# Nanobody variants against the toxin HigB-2

The target is the toxin HigB-2: MLFIETHIFTEDVKELLNDDEYREFQQFMADNPDWGDVIQNTGGLRKIRWAARGKGKRGGVRVIYYHKVTESQIRLLLIYKKGVQDDLSEGDKRQLRALTEGW

The starting binder is a nanobody, numbered sequentially along its chain like the target: QVQLVESGGGLVQPGGSLRLSCAASGFTLGDYTMYWVRQAPGKGPEWLSHMTSVLNLTKYTDSVKGRFTISRDNAKNTLYLQMNSLKPDDTAVYYCVAFDENPGGRYYWGQGTQVTVSS

A model of the two together, with the target as the first chain:
């Protein structure tokens, strides 16, 4: 399983997960690539809620990603804390579709 | 042609406030991850804050967290940096930067605006 990150995902994951937690996340995704819920009208992007084992009150993170089945790839677009309002506007969905079309 | 023009810099006393603006032309600012970067004399660039195109997710470096606020007005195609509780160490040229996430992506830099904090 190959992991491909957007530039902004690479920056933000360092703020939210340490190296061991990110490795744990990648292993979970490799074993469960379709676990996240499909986001309608985004060309097949998924949103997953995830927390490292032993995470306390700080809760977990949410990740927007794409599973490209034909190439065995997980493409990681955004990561943010649980609790951020993430009701995607139609503009947000349009932007996400544009990102996947450029891949 | 993509262009970013910063304004709102100037001389301010310690503890004061300024609001920087960055007007974008030649592209829709809301489609890009936007950054504020500053460079003090004799120092390397410091990446202060960003805002994502999707969900407007923000991040701040520790040196400005709680004092600076990044925001965007898509109708005006303008990015802002509200700077409160300014300190002499905030003296720098401030740049607005856009990043294109498409493959082969690049940074687009403004020309910068000078902020000077001194008594």
């Amino acid at each position: 399983m190959l992991f491909i990150e957007t530039h902004i995902f690479t920056e933000d994951v360092k703020e939210l997960l340490n190296d061991d937690e990110y490795r744990e996340f990648q292993q979970f995704m490799a074993d469960n690539p379709d676990w996240g819920d499909v986001i309608q009208n985004t060309g097949g992007l998924r949103k997953i809620r995830w927390a490292a084992r032993g995470k306390g009150k700080r809760g977990g993170v949410r990740v927007i990603y794409y599973h490209k089945v034909t190439e065995s790839q997980i493409r990681l677009l955004l990561i943010y804390k649980k609790g951020v309002q993430d009701d995607l506007s139609e503009g947000d969905k349009r932007q996400l579709r544009a990102l996947t079309e450029g891949w | 042609q993509v262009q970013l023009v910063e304004s709102g810099g100037g001389l301010v006393q310690p503890g004061g406030s300024l609001r920087l603006s960055c007007a974008a032309s030649g592209f829709t600012l809301g489609d890009y991850t936007m950054y504020w970067v500053r460079q003090a004399p004799g120092k390397g660039p410091e990446w202060l804050s960003h805002m994502t195109s999707v969900l407007n997710l923000t991040k701040y470096t520790d040196s400005v967290k709680g004092r600076f606020t990044i925001s965007r007005d898509n109708a005006k195609n303008t990015l802002y940096l509200q700077m409160n509780s300014l300190k002499p160490d905030d003296t720098a040229v401030y740049y607005c930067v856009a990043f294109d996430e498409n493959p082969g992506g690049r940074y687009y830099w403004g020309q910068g605006t000078q902020v000077t904090v001194s008594s």

All structures here are modelled, and every effect on binding is a prediction rather than a measurement.

1. All told, the L57I/E101M/P103N/Y107L variant is predicted to bind the target far more weakly than the starting design. It has no reliable pose, so we can only ask what the old residues were doing. In the binder's CDR3, E101 lies against target T6, H7 and L99 and hydrogen-bonds to the backbone of H7 and I8, while Y107 hydrogen-bonds to H7. Methionine and leucine side chains cannot replace those bonds, which is a plausible cost. But the variant also alters P103, which rests on target G102 and W103, and CDR2 residue L57, which rests on target Y80, so the blame cannot be placed.

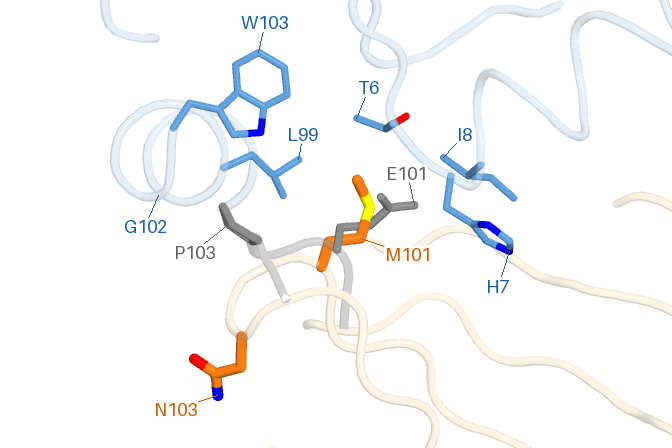
E101M and P103N, laid onto the earlier design's pose near target T6, H7, I8, L99, G102 and W103, with old side chains in gray, new ones in orange and target residues in blue. Only one of the repeated predictions is pictured each time, with dashes for its possible hydrogen bonds; the text goes by what most predictions agree on, which may be fewer bonds.

2. Once D31S/P103F is introduced, the predicted interaction with the target weakens. Again the model cannot place the binder with confidence. D31, in CDR1, had leaned on target Q95 and hydrogen-bonded to it, and a shorter serine may not reach. Phenylalanine at 103 trades a ring that restrains the CDR3 backbone for a bulky aromatic group. Either could matter, and the starting sequence remains the working design.

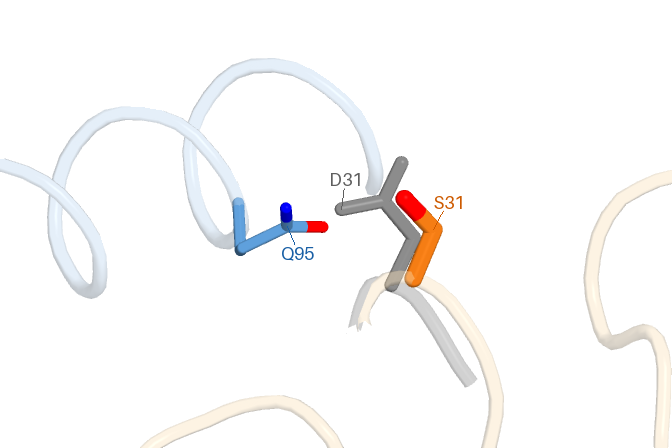
D31S beside target Q95.

3. Carrying D31L/E101H, the binder is impaired in predicted binding relative to the working design. There is no trustworthy pose here either. Leucine cannot make the side-chain hydrogen bond from position 31 to target Q95. Histidine is a poor copy of glutamate, whose carboxylate is well suited to accepting bonds from backbone amides such as those of target H7 and I8. This variant alone cannot separate the two effects.

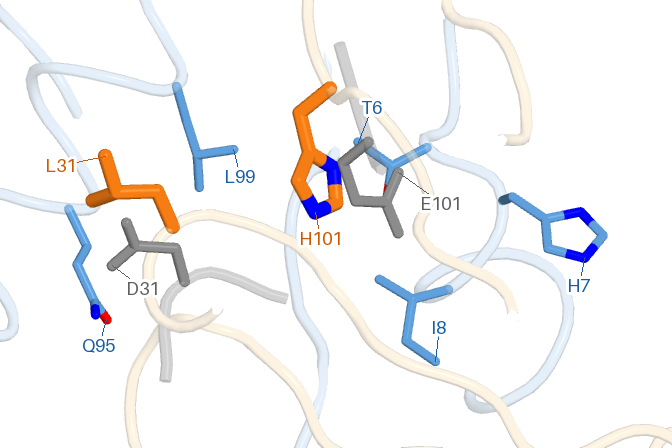
E101H and D31L with target T6, H7, I8, Q95 and L99.

4. The L29S/Y32L/S53T/D100V variant is predicted to bind more strongly, and it becomes the working design. In CDR1, positions 29 and 32 had no steady contact with the target; now S29 meets target A98, and L32 settles against T6 and L99. In CDR2, S53 only grazed target D92 and Q95, whereas T53 hydrogen-bonds to Q95, and the neighboring V54 now touches Q95 too. CDR3 position 100 stays out of contact. The binder gives up the D31 side-chain bond to Q95, the E101 bond to the I8 backbone and the P103 contact with G102. Closer packing on the helix that carries Q95, A98 and L99 may outweigh these losses, though no single change can take the credit.

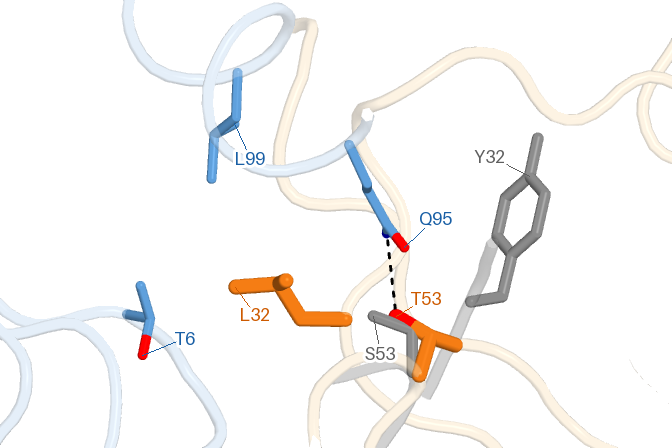
S53T and Y32L with target T6, Q95 and L99.

5. With D31L added on its own, the modelled interaction strengthens, and the change is kept. Binder position 31 bonds to target Q95 through its backbone both before and after, so the carboxylate is dispensable here. Binder L55 regains a backbone bond to target D92 but loses touch with D86, and Y35 loses its bond to H7. These contacts do not clearly explain the gain; perhaps it helps to remove a charge near the nonpolar side of the target helix. The result also casts suspicion on E101H in variant 3, although the background differs.

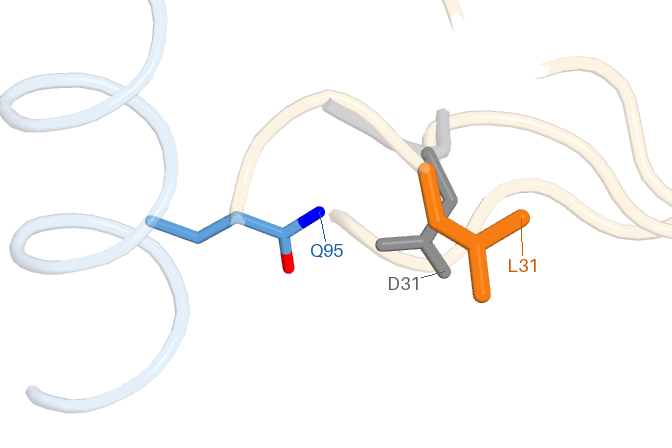
D31L beside target Q95.

6. Carrying G30F/L32H/L57M/N102V, the binder falls below the working design in predicted binding. In CDR1, F30 reaches target A98, but H32 abandons the contacts L32 made with T6 and I8 and merely brushes Q95. Binder S29 comes off A98, L31 loses its backbone bond to Q95, and Y35 no longer lies against E11. In CDR2, M57 keeps target Y80 and exchanges V84 for L78, while CDR3 position 102 goes from marginal contact to none. Bonds from binder Y35 to H7 and E101 to the I8 backbone return, but apparently do not make up for a disturbed CDR1.

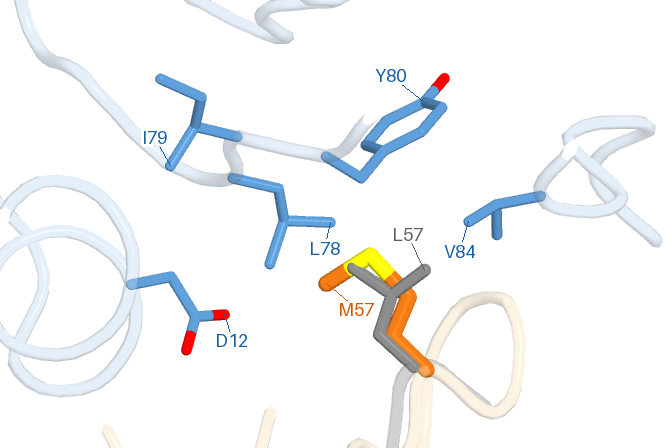
L57M with target D12, L78, I79, Y80 and V84.

7. Overall, the G30E/T52P/F99R/Y107L variant is expected to bind more weakly. P52, in CDR2, touches target I8 and L78 just as threonine did. In CDR3, R99 stays against target H7 and adds a hydrogen bond, but L107 loses both the bond and the packing that tyrosine gave that histidine. The backbone bond to target Q95 passes from binder L31 to E30, L32 leaves T6, and V54 leaves L78. There are gains as well, including binder H50 bonding to target E11. I suspect that stripping both aromatic rings from H7 is costly, but the changes are not tested separately.

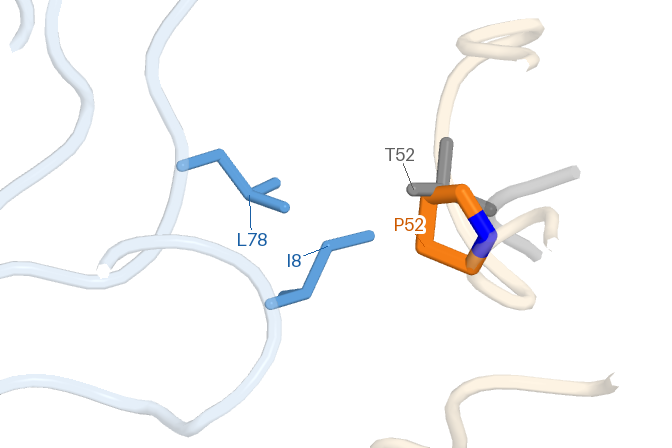
T52P with target I8 and L78.

8. Once L55F/L57V/N102D/Y107I is introduced, the predicted interaction weakens sharply. In CDR2, L55 lay against target Y80 and L88 and made a backbone bond to D92. F55 spreads further, onto I64, L78 and D86, but the bond is gone and binder V54 loses L78 and Q95. The shorter V57 keeps Y80 and drops V84. In CDR3, neither D102 nor I107 holds a steady contact, so target H7 again loses its tyrosine partner. The larger ring at 55 may touch more of the target at the price of unseating the loop.

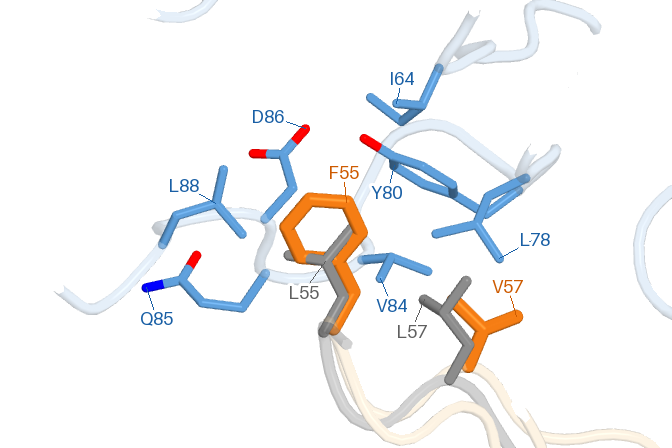
L55F and L57V with target I64, L78, Y80, V84, Q85, D86 and L88.

9. With L31S/L55R, the binder is heavily impaired in predicted binding. R55 looks respectable: it keeps target Y80, L88 and the backbone bond to D92, and adds bonds to the backbone of Q85 and D87. But S31 loses hold of the target, and binder T53 also lets go of Q95. That loosened grip on the helix could explain the result, as could the cost of taking a charged side chain out of water and onto a largely nonpolar patch.

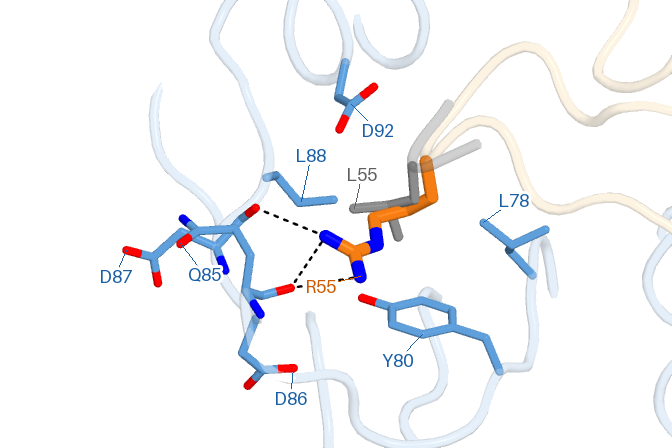
L55R with target L78, Y80, Q85, D86, D87, L88 and D92.

10. The T52M variant, a single change in CDR2, is predicted to bind more weakly than the working design. Methionine touches the same target residues as threonine, I8 and L78, and nothing shifts elsewhere, so the contacts offer no explanation. Possibly a long, flexible side chain pays more to be ordered where a compact one already fits.

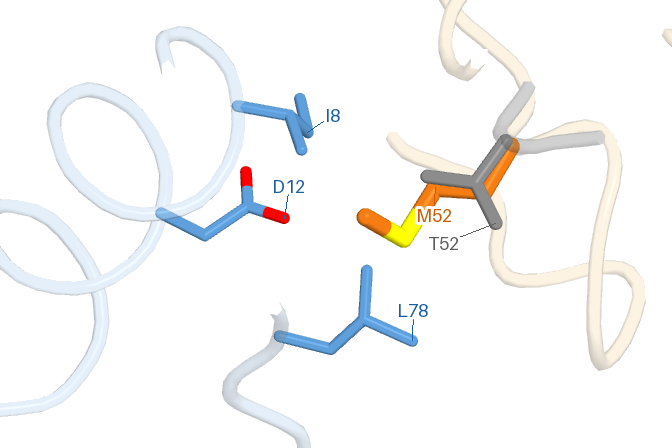
T52M with target I8, D12 and L78.

11. When L32E/T53N goes in, the computed interaction strengthens, and this becomes the working design. Both positions actually withdraw: E32 gives up target T6 and I8, and N53 loses the hydrogen bond to Q95, only skimming it and D92. The gains come from CDR1 neighbors. Binder L31 now nestles against target L78 and L99, and G30 takes over its backbone bond to Q95, while S29 slips from A98 and V54 from Q95. My reading is that the loop resettles so that L31 can bury itself against two target leucines, though which change permits this is unknown.

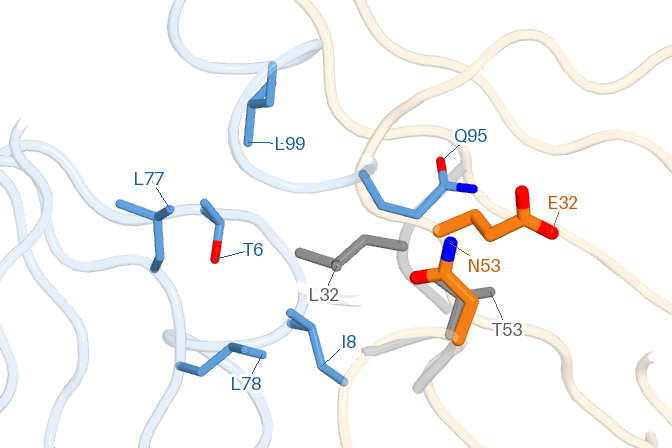
L32E and T53N with target T6, I8, L77, L78, Q95 and L99.

12. Carrying G30A/Y35F/T52R/L57F, the binder is far behind the working design in predicted binding. A30 loses the backbone bond to target Q95. F35, in CDR1, lacks the hydroxyl that bonded to target E11 and drops out of contact. In CDR2, R52 keeps I8 and forms a salt bridge with target D12, but binder H50 loses both D12 and I8, and T33 loses I8 while L31 picks it up. F57 leaves target L78 and Y80 for Q85. The new salt bridge seems a poor exchange for so much established contact.

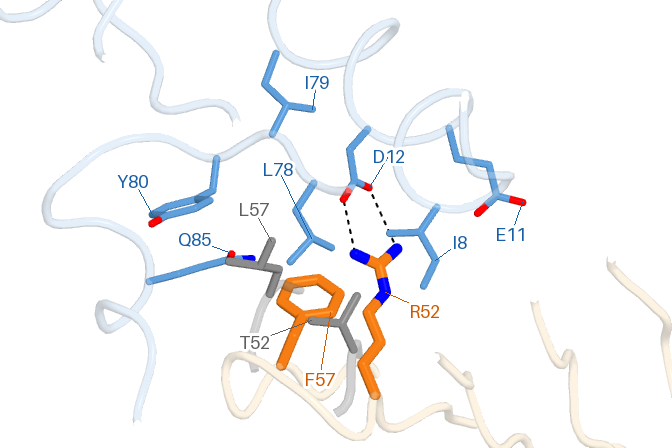
L57F and T52R with target I8, E11, D12, L78, I79, Y80 and Q85.

13. On balance, the S29Y/H50W variant is predicted to bind less well. Y29 gains target A98, and binder N102 reaches L99. At the base of CDR2, however, H50 had rested on target I8 and hydrogen-bonded to D12, and W50 makes only glancing contact there. Binder T33 comes off I8 and Y35 no longer packs against E11, which suggests that tryptophan is too large and props this part of the interface open.

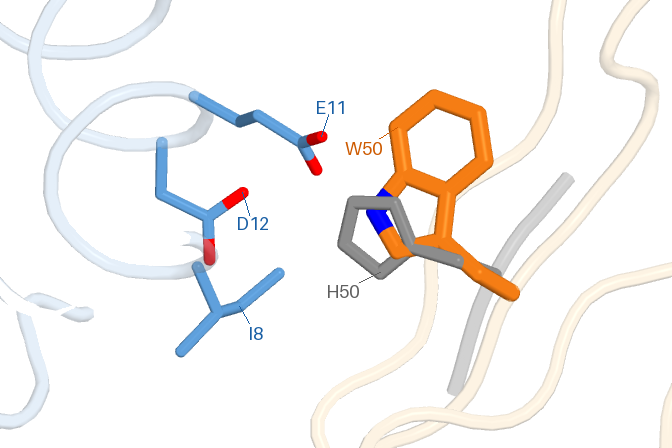
H50W with target I8, E11 and D12.

14. Once V54H is introduced, the predicted interaction weakens greatly. V54, in CDR2, sits among target L78, D92 and L96. Histidine hydrogen-bonds to D92 and touches Q95 and L96, but loses L78. The damage spreads: binder G30 and L55 lose their backbone bonds to Q95 and D92, and L31 loses L99. Since this is a lone change, the cause is clear, and the likely reason is that a larger polar ring cannot sit where valine does without displacing both loops.

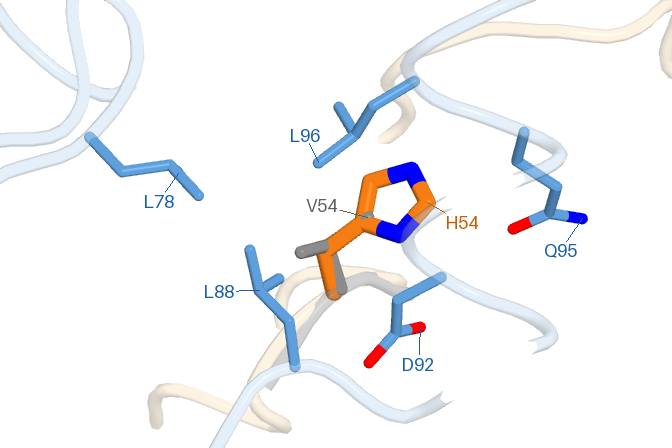
V54H with target L78, L88, D92, Q95 and L96.

15. With S29V/G30A/T52N/V54M, the binder is severely impaired in predicted binding. No dependable pose emerges, so new contacts cannot be read. The variant replaces the CDR1 glycine that bonds to target Q95 and its lightly engaged neighbor S29, as well as the CDR2 residues resting on I8 and on L78, D92 and L96. The outcome agrees with variants 10 and 14 in favoring the compact originals at 52 and 54, without isolating either.

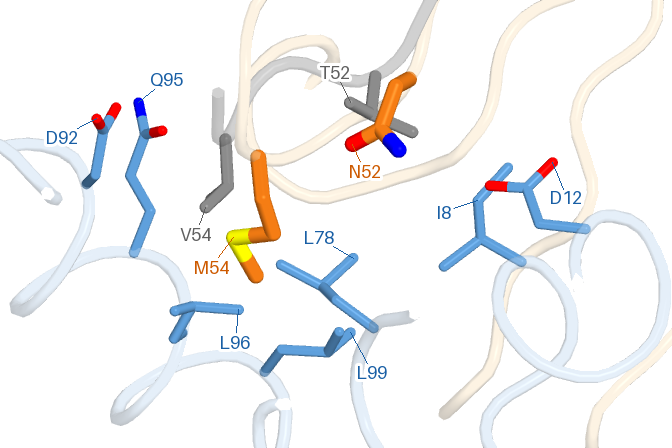
V54M and T52N with target I8, D12, L78, D92, Q95, L96 and L99.

16. All told, the G30A/Y35W/L55I/F99Y variant is expected to bind much more weakly. A30 touches target A98 and L99 but again forfeits the bond to Q95. W35 loses the bond to target E11 and hardly meets the surface, although binder Y107 now bonds to E11, and T52 comes off I8. The other changes look milder: I55 keeps the leucine's contacts and adds target L78 and Q85, and Y99 still lies on H7. Positions 30 and 35 are the natural suspects, as both also change in variant 12.

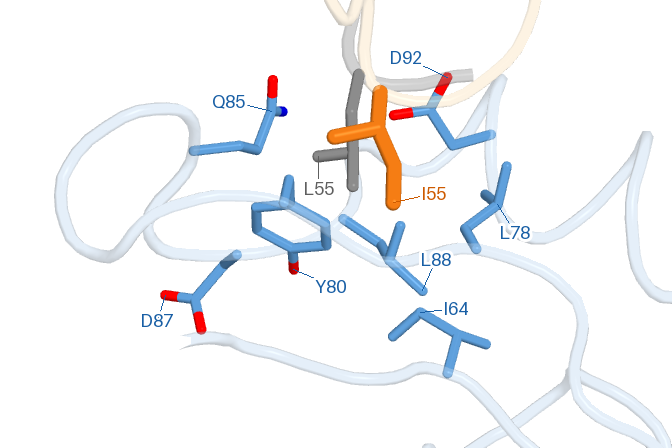
L55I with target I64, L78, Y80, Q85, D87, L88 and D92.

The best design is variant 11, which differs from the start by L29S/D31L/Y32E/S53N/D100V. It is predicted to bind far better than the starting nanobody, with a confidently modelled interface.

Its sequence is: QVQLVESGGGLVQPGGSLRLSCAASGFTSGLETMYWVRQAPGKGPEWLSHMTNVLNLTKYTDSVKGRFTISRDNAKNTLYLQMNSLKPDDTAVYYCVAFVENPGGRYYWGQGTQVTVSS

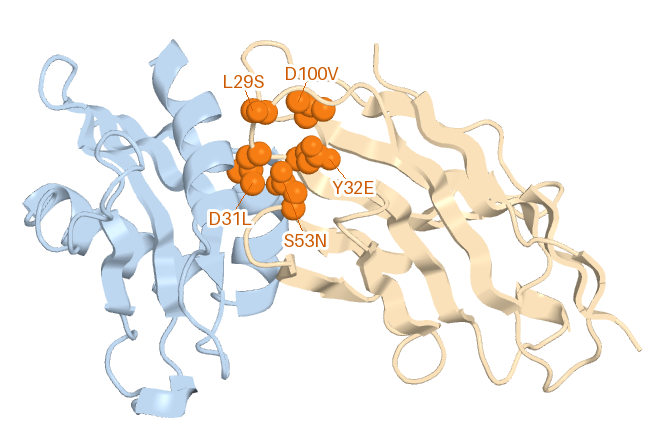
The whole final complex, with the target in pale blue, the binder in pale orange and the side chains that differ from the start as orange spheres.

For this target, the predictions favor modestly sized nonpolar side chains on the surface formed by target L78, Y80, L88, L96 and L99. That means leucine at binder positions 31, 55 and 57 and valine at 54, with the backbones of G30 and L55 bonding to target Q95 and D92. The evidence is most direct for L31 and V54, each tested by a single change. Binder positions 32 and 53 can be polar and need not grip the target.

Along the target's H7 to E15 helix, the favored binder offers compact threonines at 33 and 52 to I8, Y35 to E11, H50 to D12, and K59 for a salt bridge with E15. Aromatic F99 and Y107 lie against target H7, and E101 bonds to the backbone of H7 and I8. Most of these preferences rest on combined changes, and T33 and K59 are never varied.

The predictions argue against bulkier residues at binder positions 50, 52 and 54, against replacing G30, and against removing the polar groups of Y35, E101 or Y107. An extra hydrogen bond or salt bridge is no assurance of better predicted binding, particularly when the side chain that makes it pulls its neighbors off the target.